# Reshaping an antibody interface with MazF

The target is the mRNA interferase MazF from Actinomycetes.

Target sequence: MRGDIYELKSSPGAKGHEQRGPRFAVILQSDALLTSTVIAAPTSTSARAAGHRPEIRIGEERTRVLVEQVQAIDPEKCFGPLAGRLNRSEMEEIDDALKRVLGLSAPW

Starting antibody Fv: VH: EVQLVESGAEVKKPGSSVKVSCKASGYTFGDYTIHWVRQAPGQGLEWMGGIITRLGKPYYAQKFQGRVTITADESTSTAYMELSSLRSEDTAVYYCARTALQRGYHFDVWGQGTTVTVSS VL: QSALTQPASVSGSLGQSVTISCTGTSSDVGRLVGVSWYQQHPGKAPNLMIYEDTRASGVSNRFSGSKSGNTASLTISGLQAEDEADYYCSSKVSIYTFVFGGGTKLTVL

The predicted pose of the binder on its target:
Amino acid sequence: MRGDIYELKSSPGAKGHEQRGPRFAVILQSDALLTSTVIAAPTSTSARAAGHRPEIRIGEERTRVLVEQVQAIDPEKCFGPLAGRLNRSEMEEIDDALKRVLGLSAPW
Amino acid sequence: EVQLVESGAEVKKPGSSVKVSCKASGYTFGDYTIHWVRQAPGQGLEWMGGIITRLGKPYYAQKFQGRVTITADESTSTAYMELSSLRSEDTAVYYCARTALQRGYHFDVWGQGTTVTVSS
Amino acid sequence: QSALTQPASVSGSLGQSVTISCTGTSSDVGRLVGVSWYQQHPGKAPNLMIYEDTRASGVSNRFSGSKSGNTASLTISGLQAEDEADYYCSSKVSIYTFVFGGGTKLTVL
């Protein structure tokens, strides 16, 4: 599961004219941890570039993983089809981003 | 040797239930999901559901929701599929198959199949 | 649920090549991530041949898999009599769910 990219189902939003919210999520949870929810981060094509927002490819599309928005997600309610998988380089960049966002590389 | 061995053929009447077993050997049972796939005579393969064996958590195709129950027993390395309210169109061969939990997108090992015949 | 579309039958002569297609017919399977191919002889369980572009252990290099857009393809070169079988594609639909194509009967002439 870790490194799998899923489409996100459209949430019932407050807005009725356009679908809102992130289109994909990347599973970041360890495969050794089996829980009913999964830890994942959303993607965005419109979010500002940042060192903690690595670019990935989904098919021929490029997007950013919003690692600072990592969260527990109910996959049955929220995940649609499997859209892709991270390659090794993308996983390494996301691992580095996680360490920065969670403060694992610094005393605070 | 990795194997999935299913229980023997069944002949059932409409309205009854059938429970098919799938015993795994040669690997760590909890590292795989067990799935059930059926094939009616002359028809294609149809995914029914599966179970994350370590969690005991089943998942069902919408078509079978409410009629199928999938369970697993880690102590015996055995998965079960029970189909209730049987009809003649449930006559099929029922296969179990496994996928790995990590990056498992394919059914690499299959059981031999269990023929279930539903007739009056 | 989404469907994967395969031709009902294909045929080829001994020694020739054939290609069996698997097309996603909706957005649910249109990306075809994790496509796999299975061979089934009459009265036997399906047998994994290809997952994505990787051959399963023990599968002849005459079998290869590819994908372009929403269509995955299984190519069998140097057709032999034992290749006559039914062939199914499969794709992961969601985190826990899968779908099979309708199957293709390969006849070796």
């Amino acid at each position: 599961m870790r490194g799998d990219i899923y489409e996100l189902k459209s949430s019932p939003g407050a807005k009725g004219h356009e679908q809102r919210g992130p289109r994909f999520a990347v599973i970041l949870q360890s495969d050794a941890l089996l829980t009913s929810t999964v830890i994942a981060a959303p993607t965005s094509t419109s979010a500002r570039a940042a060192g903690h927002r690595p670019e990935i490819r989904i098919g021929e599309e490029r997007t950013r993983v919003l690692v600072e928005q990592v969260q527990a997600i109910d996959p049955e309610k929220c995940f649609g089809p499997l859209a892709g998988r991270l390659n090794r380089s993308e996983m390494e960049e996301i691992d580095d981003a996680l360490k920065r966002v969670l403060g694992l590389s610094a005393p605070w | 040797e990795v194997q999935l061995v299913e229980s023997g053929a069944e002949v059932k009447k409409p309205g009854s239930s059938v429970k098919v077993s799938c015993k795994a050997s040669g690997y760590t049972f909890g590292d795989y999901t067990i799935h059930w796939v059926r094939q009616a005579p002359g028809q294609g393969l149809e995914w029914m559901g599966g179970i994350i064996t370590r969690l005991g958590k089943p998942y069902y195709a919408q078509k079978f929701q409410g009629r199928v129950t999938i369970t697993a027993d880690e102590s015996t390395s055995t998965a079960y599929m029970e189909l209730s309210s049987l009809r003649s169109e449930d006559t099929a061969v029922y296969y179990c198959a496994r996928t790995a939990l990590q990056r498992g997108y394919h059914f690499d090992v299959w059981g031999q199949g269990t023929t279930v015949t539903v007739s009056s | 649920q989404s469907a994967l579309t395969q031709p009902a039958s294909v045929s080829g002569s001994l020694g020739q090549s054939v290609t069996i297609s698997c097309t996603g017919t909706s957005s649910d399977v249109g990306r075809l991530v994790g496509v796999s191919w299975y061979q089934q002889h009459p009265g036997k369980a399906p047998n994994l041949m290809i997952y994505e572009d990787t051959r399963a252990s023990g599968v002849s290099n005459r079998f290869s898999g590819s994908k372009s857009g929403n269509t995955a393809s299984l190519t069998i070169s140097g057709l032999q009599a034992e290749d006559e079988a039914d062939y199914y594609c499969s794709s992961k639909v969601s985190i826990y769910t899968f779908v099979f194509g309708g199957g293709t009967k390969l006849t070796v002439l």

All structures and outcomes here are computational predictions, and none has been tested experimentally.

## The CDR3 loops and heavy CDR2

The first candidate is H:L101V/L:I95Q (H: and L: mark the heavy and light chains, target residues have no prefix, and each chain is numbered sequentially). H:Leu101 rests against Leu34, while L:Ile95 sits among Met1, Tyr6, Pro75 and Phe79. Compared with the parent, meaning the best design so far, the pair is predicted to be deleterious. No reliable binding pose emerges. A shorter side chain beside Leu34 or a polar amide in a hydrophobic patch could each be responsible.

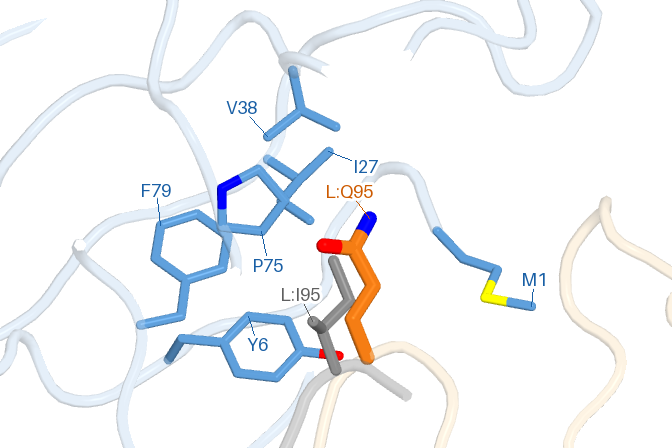
L:I95Q near Met1, Tyr6, Pro75 and Phe79, with the old side chain gray, the new one orange and target residues blue. The close-ups each come from a single predicted structure, whose polar contacts are dashed; only those that persist from model to model count as bonds in the text.

H:L55K replaces another leucine lying against Leu34. The predicted effect is neutral, so the parent stays. Lysine only grazes Leu34, Thr35 and Ser36, and H:Tyr59 loses contact with Glu76, suggesting that neither original contact is essential.

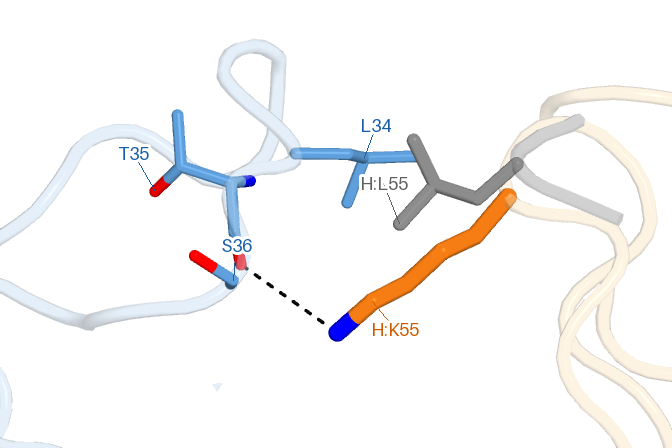
H:L55K beside Leu34, Thr35 and Ser36.

## Light CDR1 and the loops around it

In L:S27E/L:Y96V, the original serine just brushes Glu7 and Pro81, while the tyrosine leans on Pro75 and Glu76. This candidate is predicted to be deleterious and cannot be placed confidently on MazF. Losing the ring's broad surface is one possible cause, and adding negative charge near Glu7 is another.

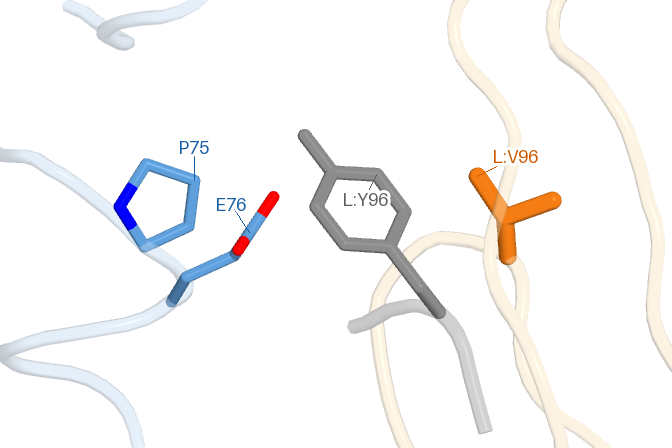
L:Y96V beside Pro75 and Glu76.

L:D28W puts a bulky ring in place of an aspartate that hardly reaches Pro81. The prediction is neutral. Tryptophan finds no lasting partner, probably because this position is peripheral. Elsewhere, H:Tyr105 loses its packing against Asp4, and L:Val33 its contact with Ala83.

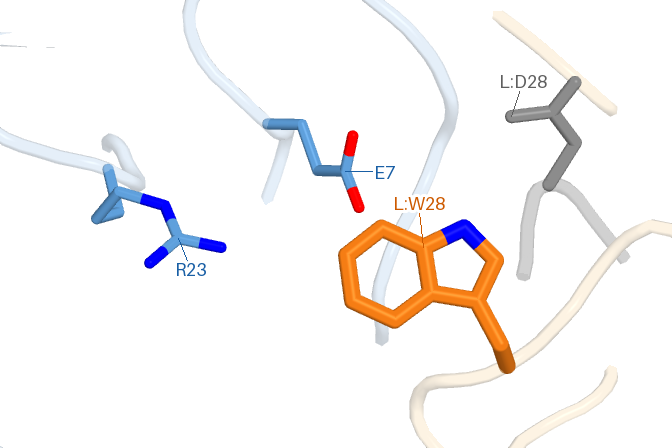
L:D28W near Glu7 and Arg23, with the old binder overlaid on the new pose.

H:L55R/L:D28N revisits the leucine on Leu34 and the aspartate near Pro81. Together the substitutions are predicted to make little difference. Arginine lies along Leu34 and Ser36 and hydrogen-bonds to the Thr35 backbone, while asparagine still skims Pro81. Any gain may be offset by lost contacts between H:Tyr59 and Glu76 and between L:Val33 and Ala83.

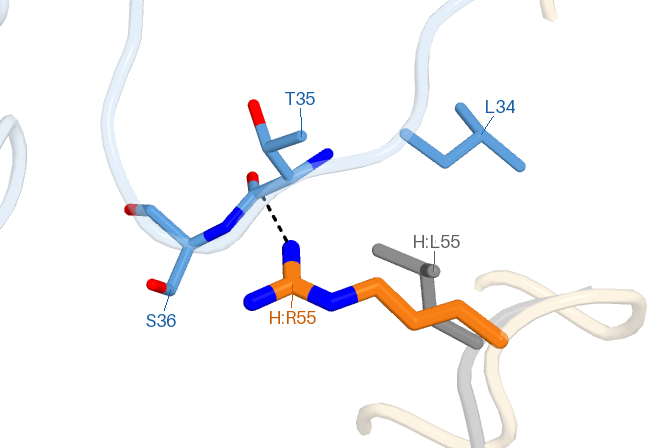
H:L55R beside Leu34, Thr35 and Ser36.

## Heavy CDR3

H:R103S removes a positive charge that sits close to the target's own Arg85. It is predicted to be neutral, leaving the starting design as the parent. Serine makes only glancing contact with Met1, so relieving the likely repulsion seems insufficient by itself.

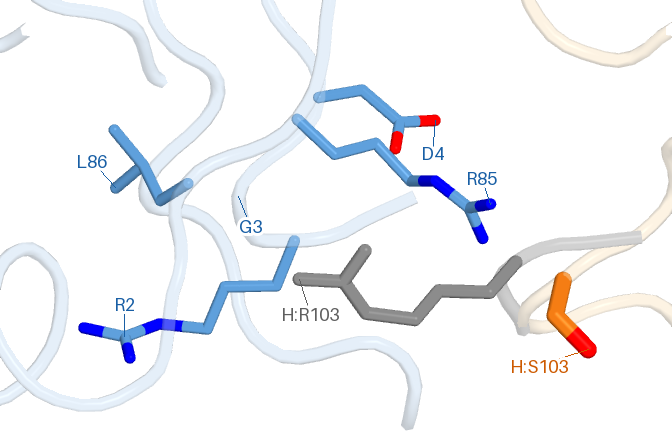
H:R103S near Arg2, Asp4 and Arg85.

H:A100Y enlarges an alanine that has no consistent contact with MazF. The substitution is predicted to be beneficial, and this candidate becomes the parent. Tyrosine has no steady partner on the target either, so direct contacts do not explain the gain. It may act by reshaping the loop: H:Leu101 now meets Asp31, while H:Gln102 leaves Asp31 to touch Leu34 and hydrogen-bond to the Thr35 backbone. L:Ile95 also loses touch with Met1.

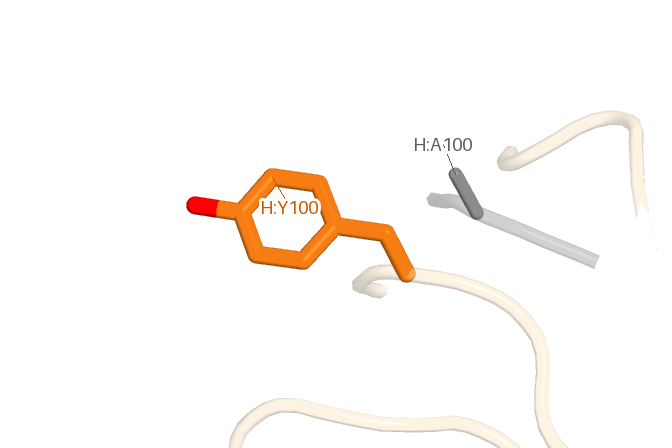
H:A100Y, with no target residue close enough to draw.

## Charged residues of the light chain

L:R31D/L:K92W changes two basic residues. In this parent, L:Arg31 forms a salt bridge with Glu7 and touches Ala83, while L:Lys92 lightly contacts Tyr6 and Leu82. The pair is predicted to be strongly deleterious, and the complex has no dependable pose. Aspartate could repel Glu7, or tryptophan could crowd the interface, but their effects cannot be separated.

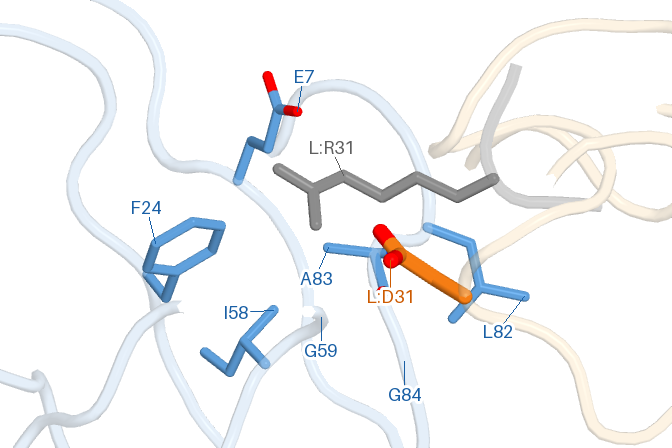
L:R31D near Glu7, Phe24 and Ala83, with the variant overlaid on the parent's pose.

L:E52K reverses the charge of a light CDR2 glutamate that pairs with Arg85. The predicted outcome is neutral, and the parent is retained. Lysine brings like charges together, and H:Tyr105 loses its hydrogen bond to Arg85, so the contacts do not explain this tolerance. A salt bridge in a model need not contribute much.

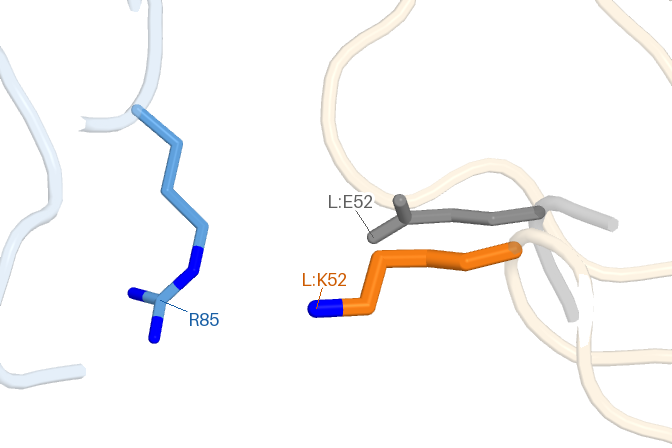
L:E52K beside Arg85.

## The surface around Met1, Leu34 and Val38

Next comes H:R103F/L:V33L. In the current parent, H:Arg103 forms a salt bridge with Asp31, and L:Val33 rests on Leu82 and Gly84. The combination is predicted to be beneficial, and both substitutions are carried forward.

H:Phe103 settles against Met1 and Val38, while L:Leu33 keeps the valine's partners. H:Leu101 shifts from Asp31 to Ala32, L:Val93 gains a backbone-to-backbone hydrogen bond with Leu82, and L:Arg31 lets go of Glu7 and Ala83. Covering hydrophobic surface plausibly outweighs the lost salt bridges, though this candidate alone cannot assign the credit to either substitution.

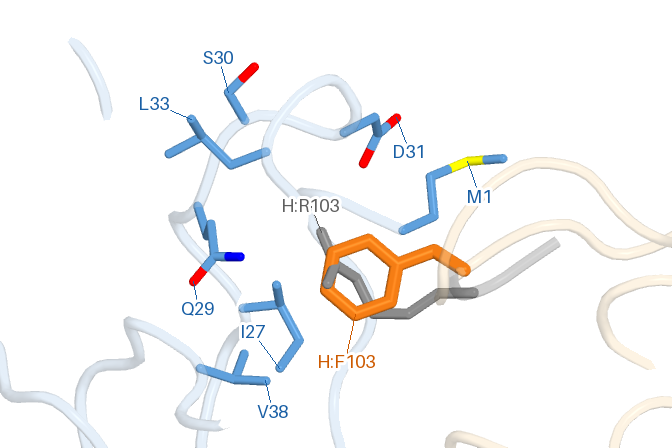
H:R103F among Met1, Gln29, Asp31 and Val38.

H:F103I exchanges that ring on Met1 and Val38 for a branched aliphatic side chain. The change is predicted to be deleterious. Isoleucine touches Met1 and Asp31 but misses Val38. H:Gln102 replaces H:Tyr105 against Met1, and L:Arg31 regains Ala83. Hydrophobicity alone appears insufficient here, and the ring's reach or flat shape probably matters.

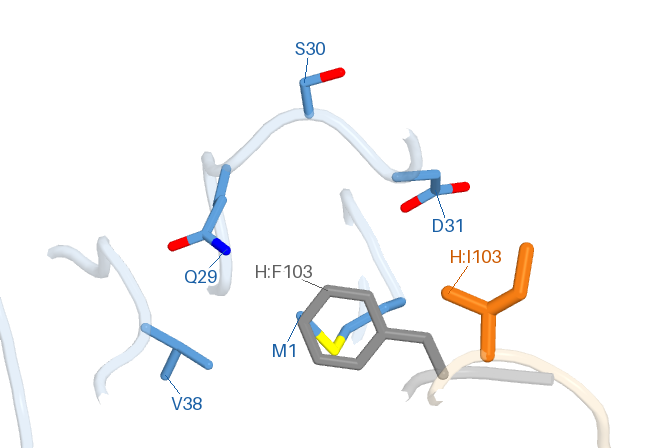
H:F103I near Met1, Asp31 and Val38.

H:L55V shortens the leucine that now contacts both Leu34 and Thr35. A deleterious effect is predicted. Valine keeps both partners, so the local contacts offer no clear explanation. Farther away, H:Leu101 gains Asp31 and H:Tyr105 gains packing against Asp4 and Leu82, but Leu82 loses its contact with L:Lys92 and its backbone bond to L:Val93. Since lysine and arginine are tolerated in the starting design, a short, beta-branched residue may seat the antibody less well.

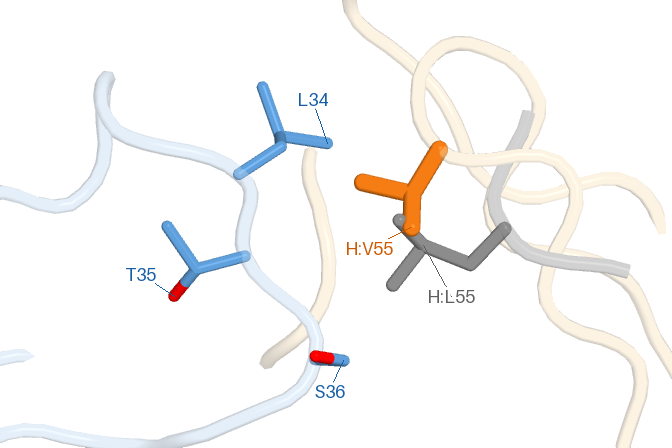
H:L55V beside Leu34, Thr35 and Ser36.

## Light CDR3 and the Tyr6 patch

L:I95F alters the isoleucine nestled against Tyr6, Pro75 and Phe79. It is predicted to be beneficial and joins the parent. Phenylalanine keeps those neighbors and also reaches Val38, suggesting that it fills this partly aromatic patch more completely. H:Gln102 adds a hydrogen bond to the backbone of the target's Leu33, H:Phe103 meets Asp31 and L:Tyr96 meets Glu76, while H:Leu55 leaves Thr35.

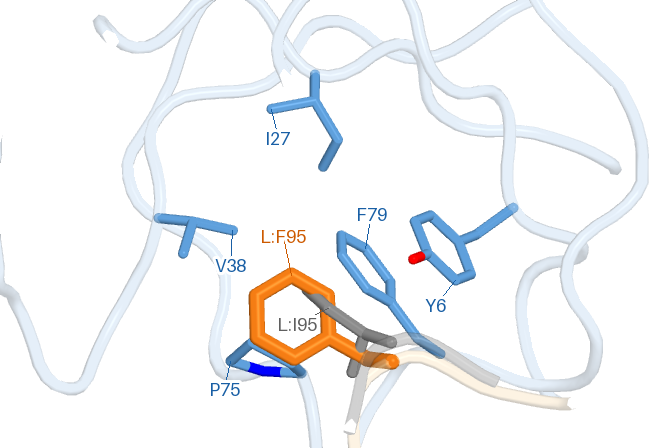
L:I95F among Tyr6, Val38, Pro75 and Phe79.

## Heavy CDR3 along the Gln29 to Thr35 loop

H:Q102L replaces the glutamine that lies against Leu34 and hydrogen-bonds to the target backbone at Leu33 and Thr35. This substitution is predicted to be deleterious. Leucine's side chain cannot make those bonds and only brushes Leu34, Thr35 and Val38. Next door, H:Phe103 trades Gln29 and Val38 for Ile27. The amide probably anchors the loop and helps position the ring.

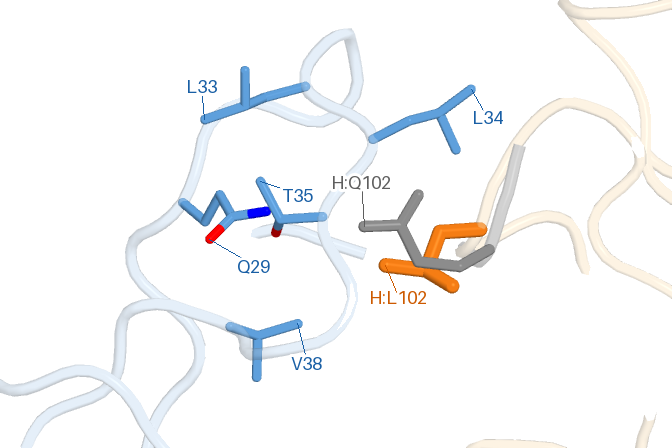
H:Q102L near the target's Leu33, Leu34, Thr35 and Val38.

H:F103Y adds a hydroxyl to the ring that contacts Met1, Gln29, Asp31 and Val38. The result is predicted to be neutral, so phenylalanine stays. Tyrosine preserves the packing against Met1, Asp31 and Val38 and hydrogen-bonds to Gln29. That bond may only repay the cost of taking the hydroxyl out of water.

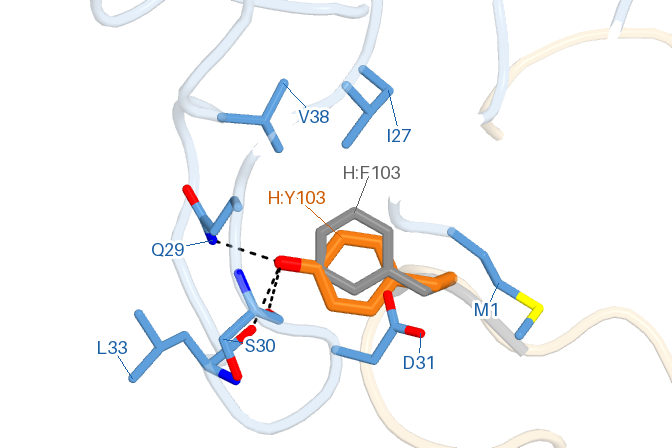
H:F103Y among Met1, Gln29, Asp31 and Val38.

## What MazF wants from a binder

The best design overall carries H:A100Y/H:R103F/L:V33L/L:I95F. It is predicted to be far better than the start, with moderate confidence in the modelled interface.

Its sequence: VH: EVQLVESGAEVKKPGSSVKVSCKASGYTFGDYTIHWVRQAPGQGLEWMGGIITRLGKPYYAQKFQGRVTITADESTSTAYMELSSLRSEDTAVYYCARTYLQFGYHFDVWGQGTTVTVSS VL: QSALTQPASVSGSLGQSVTISCTGTSSDVGRLLGVSWYQQHPGKAPNLMIYEDTRASGVSNRFSGSKSGNTASLTISGLQAEDEADYYCSSKVSFYTFVFGGGTKLTVL

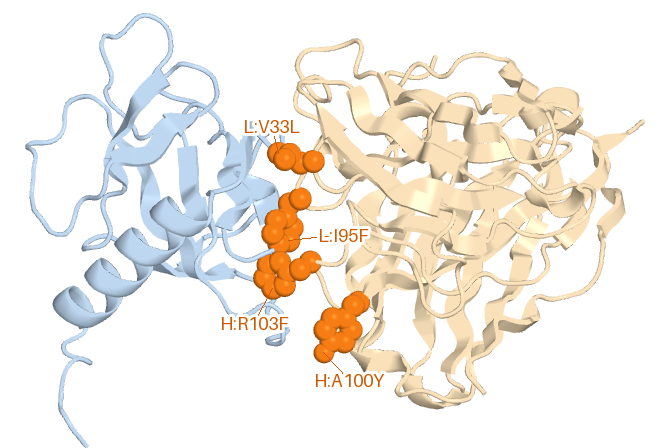
The whole complex, with MazF pale blue, the antibody pale orange and the substituted side chains as orange spheres.

The predictions favor aromatic rings on the hydrophobic surface around Val38: phenylalanine or tyrosine at H:103 facing Met1, and phenylalanine at L:95 facing Tyr6, Pro75 and Phe79. They also favor glutamine at H:102 to bond with the target backbone, and tyrosine at H:100, which seems to help indirectly. Leucine, lysine and arginine all appear acceptable at H:55.

Around this core, the modelled interface places H:Leu101 on Leu34, H:Tyr105 at Asp4 and Arg85, L:Tyr96 on Pro75 and Glu76, and L:Leu33 and the L:Val93 backbone against Leu82, though their individual contributions are untested.

The predictions disfavor isoleucine in place of the H:103 ring, leucine at H:102 and valine at H:55. They also argue against H:L101V/L:I95Q, L:S27E/L:Y96V and especially L:R31D/L:K92W, without showing which member of each pair is responsible. Overall, they reward well-fitted rings and the glutamine's backbone bonds more consistently than charge pairing.